User: What surface does this minibinder cover on its target, a plasmid partition ParA-like protein from Gammaproteobacteria?

Target: MNGLIVVGNTKGGCGKSTLVMSLIAEAESRHQKVLVVDADPTSVLKYWCSRRNVECLHIASTLNISEYLSKLKSEHPHSIIMVDTGGFDSVAARSAITTNDVDIVIFPVKTSPVDLFVTKQFLNEALSYLSHTNPIGVLMEADHLQNATSDILAAKELLSSFGIKPLENFTIKRKIYRENFIKGGDHLKNEKAKKEVAGIYDELRGYLSE

Starting binder: VNYAGMTEEEMRAMTRRQLAAGEISAETARIMMLLIRRHGERRRRNVAWGLSPDAPYDEEEDARRRRR

Computed backbone of the complex, before any changes:
């Protein structure tokens, strides 16, 4: 399978690291080749990839990477290329989402009202850079409460109103995402986490070509 | 605008301002008001349990606290 996926960063703590590491581990479990481009100078993704022997290419956040990403995609026809971007004030982040060959731009979003306000303000600017892809959102680390299902549906409706398409699958806040990933681990042995991430992965496959 | 540390009342005021400015629909405002209320309920429950207001929900930890 071939694809160029850009993971956006609305703010620190939006669930980006959890999403990126989970998707890489899920792809590996399916014997899908992944190439990681780390364009976030604050990311610990490099260390996690090193502990797992995942190829991770570091790119300075000050560079325009649009042509670089197009070349990587053409040179790696059987890989998923996953771009971990920094804050949207970086040249690399903005050029990554305007790349002509990007298949998916995905924004991880947490469900607190503060996170939703920040997301709305961020998207007002970020969507102006998207001319040829429909952005998607994924709810990350949702709280498990008595009314969690209705809160998730409400948050998805808000994302739609902000101009991004929410994925049906989402993650719940779980120990495995916090504790195991720090040690270079993954979600695969936790049945509930596996179901969540597999669902997200399968939805993303629907946007990619063979 | 600094959204971190906003009170529930400040969040409601922001939602009303955005609605009045035409930045969000009445339905979007209604949904945001619901989520703001639920968020406040979670924070008040956390404080009642002796936790930080922003402590994450943990089903296993919650069950242990109810068994006392």

Advisor: It covers two helical stretches of the target, one carrying Pro113, Leu116 and Phe117, the other Ala154 and Leu158. Around these nonpolar residues lie polar ones such as Asp151 and Ser161, and a loop containing Asp143, His144 and Leu145. The binder has 68 residues, so all higher numbers belong to the target. Every structure and shift in binding described here is computed, not measured.

User: What does Met14Glu do in the binder's first helix?

Advisor: The modelled interaction gets stronger, and this mutant becomes the baseline, the design that further changes build on. Glutamate lies against the target's Phe117 just as methionine does, while binder Arg42 comes close to the similarly charged Lys173. Neither observation explains the gain.

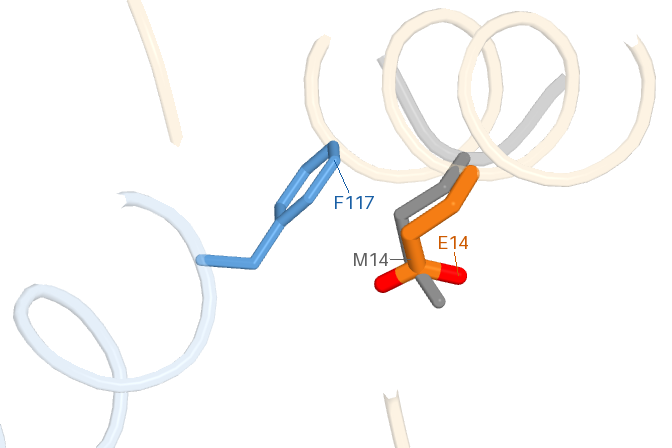
Met14Glu beside target Phe117, with the old side chain in gray, the new one in orange and the target's residues in blue. Dashes in these pictures mark polar contacts in a single prediction; the text follows the consensus of the predictions, so the two can differ.

User: What about Glu14Leu, Ile36Leu and Tyr57Ile together?

Advisor: They weaken the modelled interaction, so the baseline keeps Glu14. The two leucines preserve the contacts with Phe117 and Pro113, respectively. In the third helix, Tyr57 rests against the target's His144, which isoleucine only grazes, although binder Asp58 picks up contacts nearby. Losing the aromatic ring may matter, but the three effects cannot be separated.

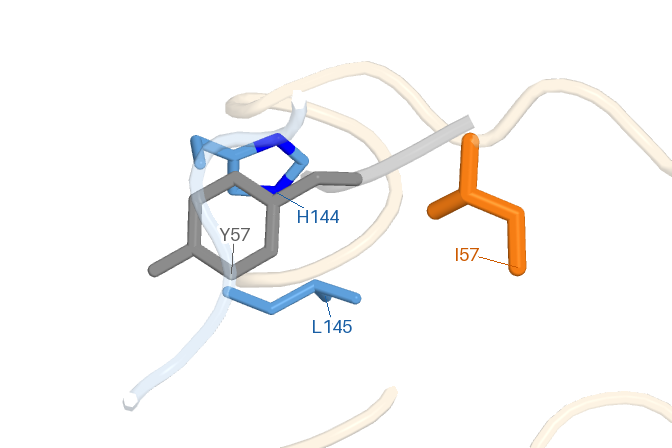
Tyr57Ile with target His144 and Leu145.

User: How does a mutant with Tyr3Lys, Gln18Asp and His39Asn fare?

Advisor: Its modelled interaction is far weaker, and it cannot be placed reliably on the target. In the baseline, Tyr3 covers Phe117, Val118 and Gln121, Gln18 also meets Phe117, and His39 sits against Ser112 and Pro113. Removing two rings and shortening the glutamine plausibly strips packing from this stretch.

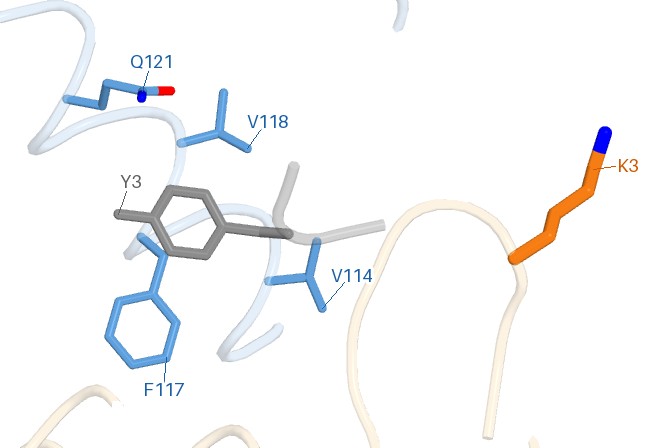
Tyr3Lys, laid onto the earlier design's pose, with target Val114, Phe117, Val118 and Gln121.

User: And Arg42Trp, in the second helix?

Advisor: The modelled interaction is about the same, and the baseline stands. Arginine forms a salt bridge with the target's Asp143 and touches Leu145, but sits near positive Lys173. Tryptophan lies against all three and His144. Broader packing and relief from repulsion may offset the lost bridge, or the position may simply matter little.

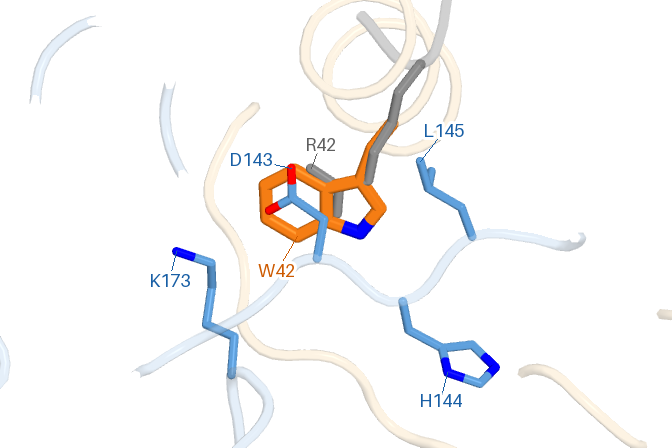
Arg42Trp among target Asp143, His144, Leu145 and Lys173.

User: What happens with Met32Val, in the same helix?

Advisor: This change makes the modelled interaction far weaker. Methionine reaches a hydrophobic patch formed by the target's Leu116, Phe117 and Leu158, whereas valine keeps the last two and loses Leu116. The short, branched side chain probably leaves unfilled space between the two target stretches.

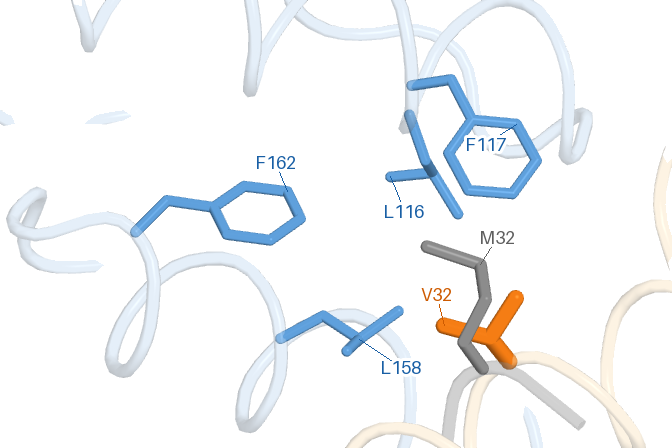
Met32Val with target Leu116, Phe117, Leu158 and Phe162.

User: What comes of pairing Thr28Glu with Arg42Ala?

Advisor: A stronger modelled interaction, so both changes join the baseline. On the second helix, Glu28 retains threonine's contact with Leu158 and its hydrogen bond to Ser161, and now also packs against that serine. Ala42 still touches Asp143 but gives up the salt bridge, the Leu145 contact and the charge near Lys173. Binder Arg45 takes over the bridge and the Leu145 contact. Either change could account for the gain.

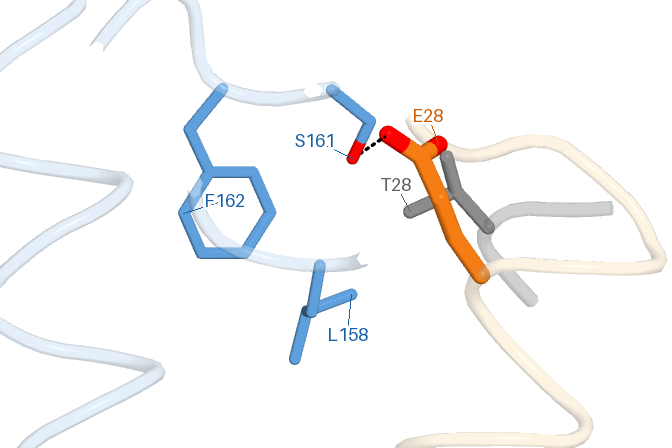
Thr28Glu beside target Leu158, Ser161 and Phe162.

User: Where does Ala42Asn leave things?

Advisor: The modelled interaction is essentially unchanged, so alanine stays. Asparagine adds a hydrogen bond to the target's Asp143, but binder Arg45 loses its salt bridge to the same residue. One polar contact seems to replace another.

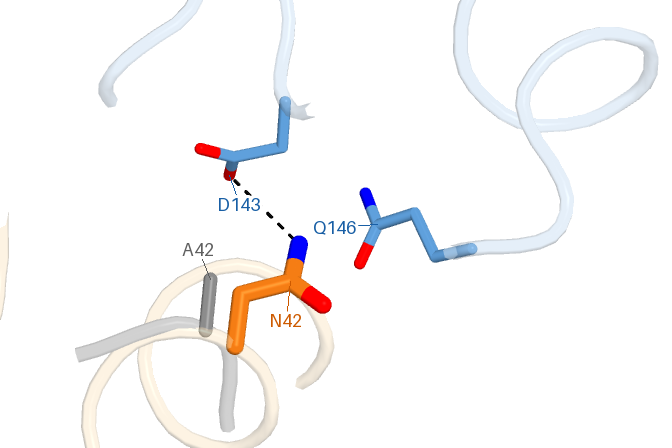
Ala42Asn with target Asp143 and Gln146.

User: What about Thr15Ala, in the first helix?

Advisor: It makes no appreciable difference to the modelled interaction and is not kept. Threonine and alanine both only brush the target's Phe117, which suggests that there is little interface here to lose.

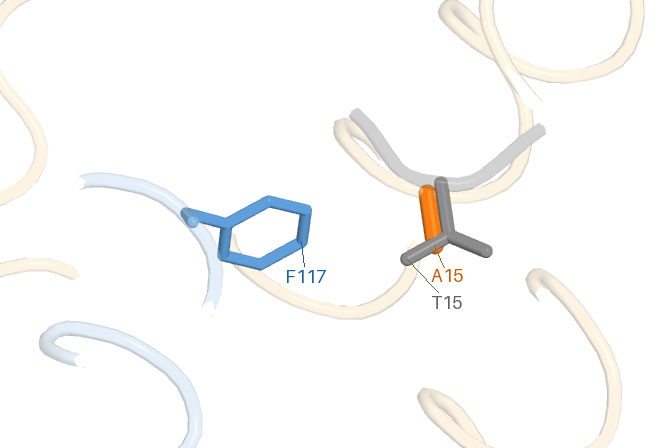
Thr15Ala near target Phe117.

User: How do Met11Arg and Arg38Pro do together?

Advisor: The modelled interaction becomes far weaker, with no dependable bound arrangement. In the baseline, Met11 on the first helix rests on Pro113 and Phe117, while Arg38 forms a salt bridge with Asp151 and a backbone hydrogen bond with Gln146. Arginine at 11 would bring charge to a nonpolar patch, and proline would remove the bridge and probably distort the second helix. Either could be costly.

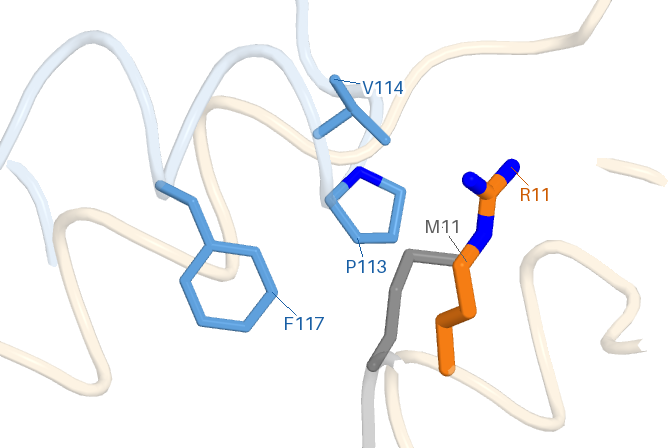
Met11Arg, laid onto the earlier design's pose, with target Pro113, Val114 and Phe117.

User: And Trp49Tyr?

Advisor: The modelled interaction holds about level, and tryptophan remains. At this position late in the second helix, neither ring makes a consistent contact with the target, which probably explains the indifference.

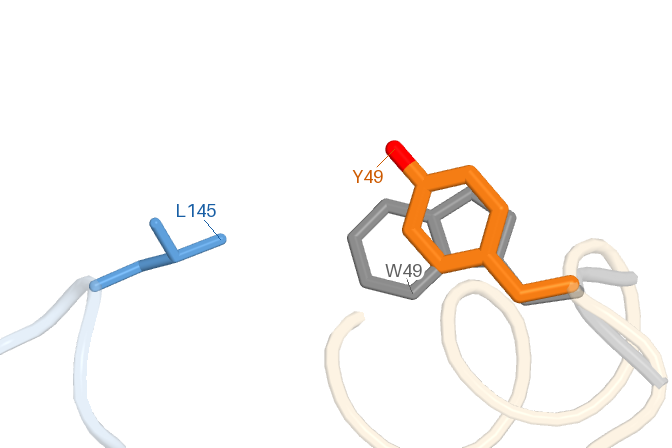
Trp49Tyr with target Leu145.

User: What is the effect of Ile36Trp?

Advisor: It weakens the modelled interaction. Both side chains meet the target's Pro113 from the second helix, so the larger ring finds no new partner, and elsewhere binder Glu59 loses a salt bridge to Lys192. The extra bulk may shift how the binder sits.

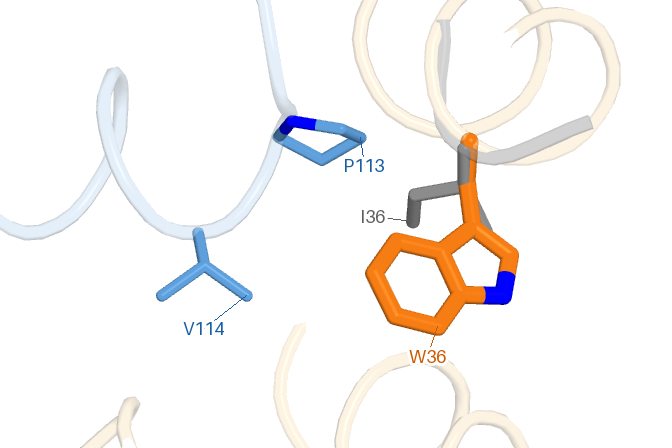
Ile36Trp beside target Pro113 and Val114.

User: How does Thr15Val compare with the baseline?

Advisor: The two are about even in modelled interaction, so threonine stays. Replacing its hydroxyl with a methyl turns a glancing contact with Phe117 into real packing, but that apparently adds little. Together with the alanine mutant, this suggests that several small residues suit position 15.

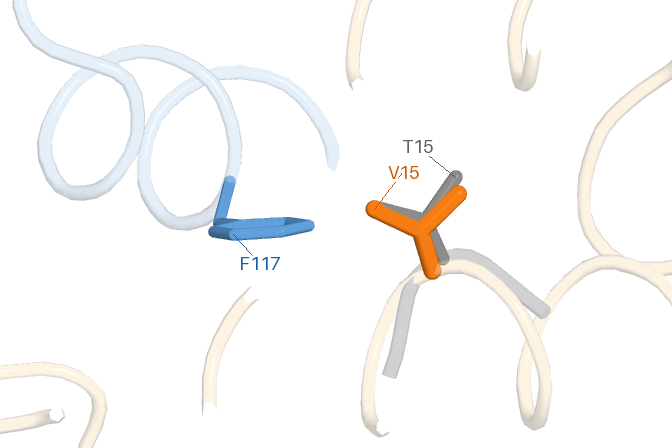
Thr15Val next to target Phe117.

User: What does Met32Phe do?

Advisor: The modelled interaction grows stronger, and Phe32 enters the baseline. Just before this change, methionine touches the target's Pro113, Leu116 and Phe117. Phenylalanine leaves Pro113, keeps the other two and reaches Leu158 and Phe162. A large, rigid ring seems to fill this hydrophobic patch more completely, which also fits the heavy loss with the smaller valine.

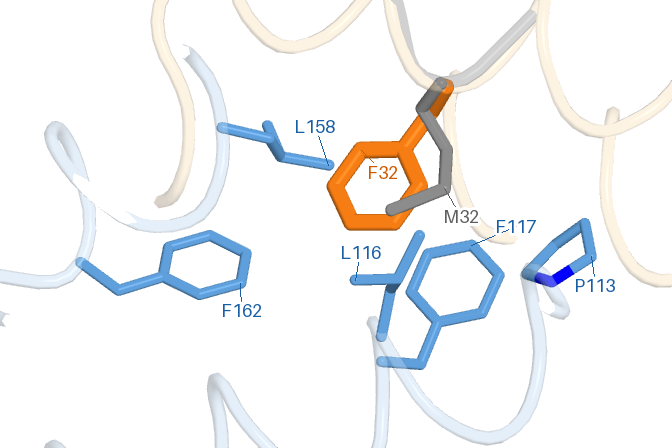
Met32Phe among target Pro113, Leu116, Phe117, Leu158 and Phe162.

User: What about combining Met11Trp, Ile31Gly and Asp54Leu?

Advisor: That mutant has a far weaker modelled interaction. Trp11 keeps methionine's partners and adds Val114. On the second helix, Ile31 covers Ala154, Glu157 and Leu158, whereas glycine scarcely reaches Leu158. In a binder loop, Leu54 loses aspartate's light contact with Lys173 and Arg178. Glycine is a plausible cause, since it removes packing and tends to destabilize helices, but its effect is not isolated.

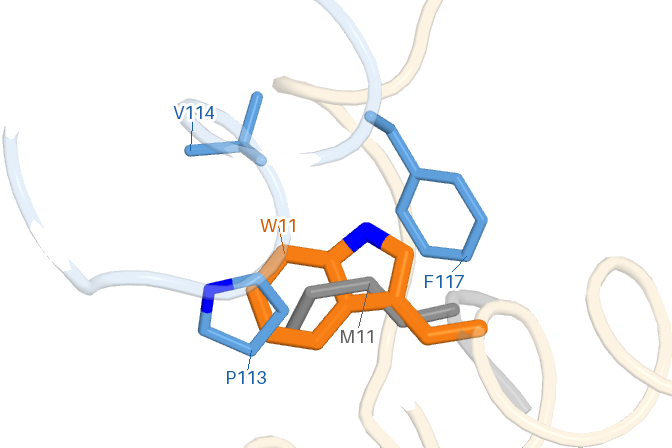
Met11Trp with target Pro113, Val114 and Phe117.

User: And Asp54Thr alone?

Advisor: The modelled interaction gets weaker. Both residues only skim the target's Lys173 and Arg178, and binder Trp49 loses a contact with Leu145, so the contacts say little. A negative charge may be useful near those two positive side chains even without close packing.

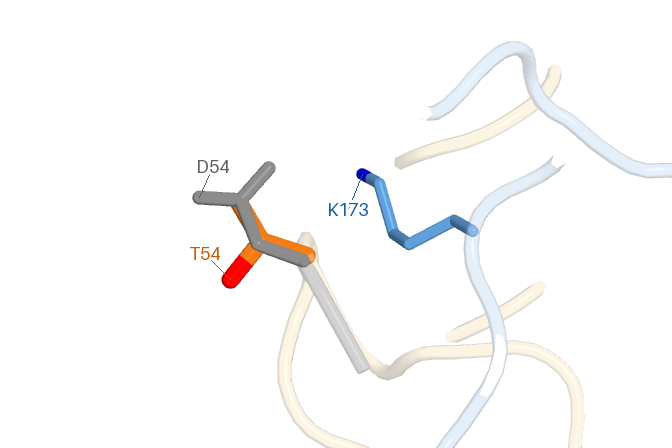
Asp54Thr near target Lys173.

User: How do Met11Gln, Ile31Leu and Asp58Glu fare?

Advisor: Together they strengthen the modelled interaction, and all three pass into the baseline. Gln11 stays on Phe117 and trades Pro113 for Val114. Leu31 covers Ala154, Glu157 and Leu158, as isoleucine does. In the third helix, Glu58 exchanges aspartate's salt bridge with Lys175 for a hydrogen bond to that residue's backbone, and also meets Arg174. Binder Asp54 gains a salt bridge to Lys173 and a backbone hydrogen bond to Arg178, while Arg45 loses its bridge to Asp143. A better fit along the target's basic stretch may contribute, though no single change can be credited.

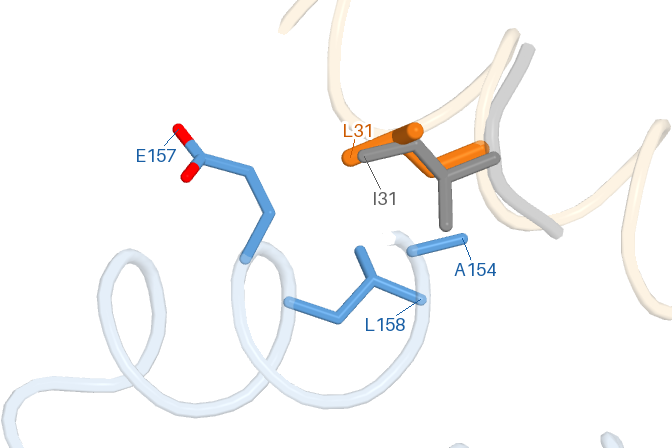
Ile31Leu beside target Ala154, Glu157 and Leu158.

User: What happens with Glu23Tyr, Ile24Tyr and Arg38Tyr?

Advisor: The modelled interaction comes out weaker. In the loop between the binder's first two helices, position 23 still grazes Lys120 and position 24 still rests on it. Tyr38 lies against Asn147, Ser150 and Asp151, but lacks arginine's hydrogen bond to Ser150 and salt bridge to Asp151. That loss is a reasonable suspect, although binder Tyr3 also moves off Val118 and Gln121.

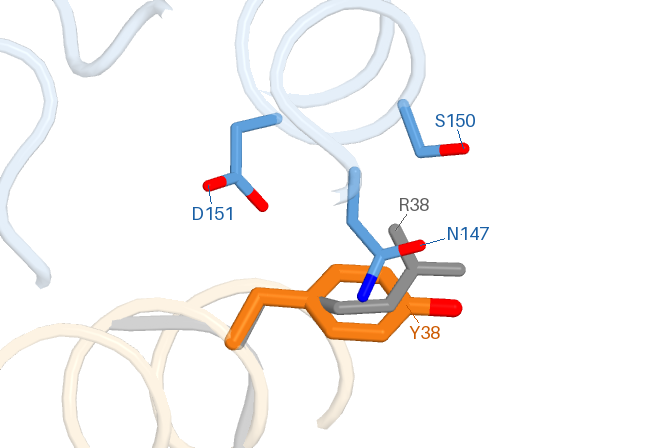
Arg38Tyr with target Asn147, Ser150 and Asp151.

User: And Ala42Tyr?

Advisor: The modelled interaction hardly moves, so the baseline keeps alanine. Alanine now only brushes Asp143, while tyrosine spreads over Asp143, His144, Leu145 and Lys173. However, binder Asp54 loses its bridge to Lys173 and approaches negative Asp143, which may cancel any benefit.

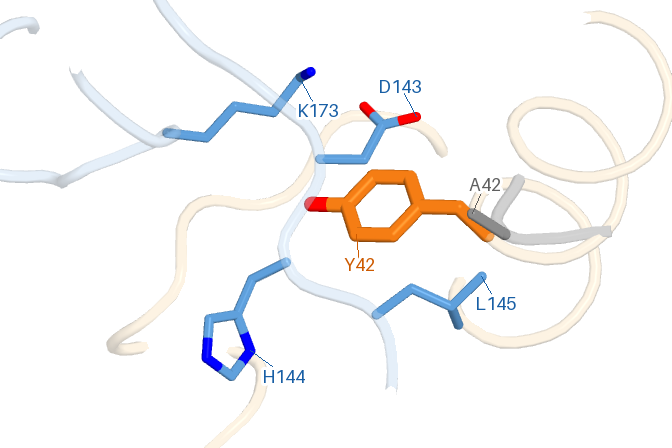
Ala42Tyr among target Asp143, His144, Leu145 and Lys173.

User: Which design ranks highest overall?

Advisor: The one carrying Met11Gln, Met14Glu, Thr28Glu, Ile31Leu, Met32Phe, Arg42Ala and Asp58Glu. Its modelled interaction is far stronger than the starting binder's, and its interface is predicted with confidence.

Final binder: VNYAGMTEEEQRAETRRQLAAGEISAEEARLFMLLIRRHGEARRRNVAWGLSPDAPYEEEEDARRRRR

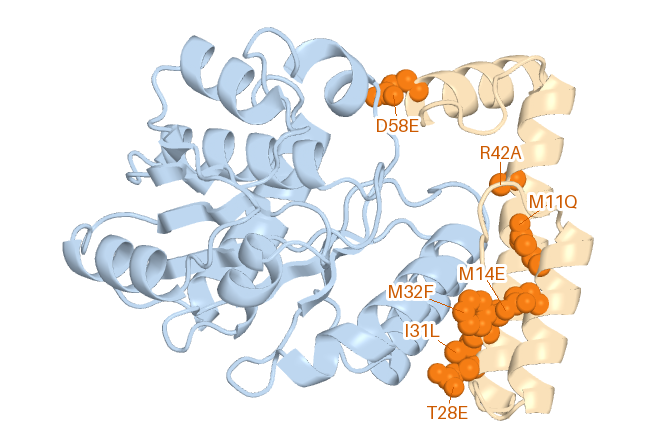
The whole final complex, with the target in pale blue, the binder in pale orange and side chains that differ from the start as orange spheres.

User: So what does this target want from a binder?

Advisor: The predictions favor a well-filled hydrophobic center. The clearest evidence is at binder position 32, where phenylalanine spans the target's Leu116, Phe117, Leu158 and Phe162. Beside it, they favor moderately sized aliphatic residues, with Leu31 over Ala154 and Leu158, and Ile36 on Pro113. Binder Tyr3, Gln11, Glu14 and Gln18 surround Phe117, and glutamate is preferred to methionine at 14.

At the edges, the favored design matches the target's polar groups. Glu28 hydrogen-bonds to Ser161, Arg38 pairs with Asp151, and acidic Asp54 and Glu58 face the basic stretch from Lys173 to Arg178. Among these, only position 54 is tested alone, so the others are less certain. Positions 15, 42 and 49 tolerate the residues tried, and extra contacts at 15 or 42 bring no predicted gain.

The predictions argue against shrinking position 32, putting a bulky ring at 36 or removing the charge at 54. On the evidence of combined changes, they also discourage glycine at 31, proline or tyrosine at 38, arginine at 11, and giving up the rings of Tyr3 and His39.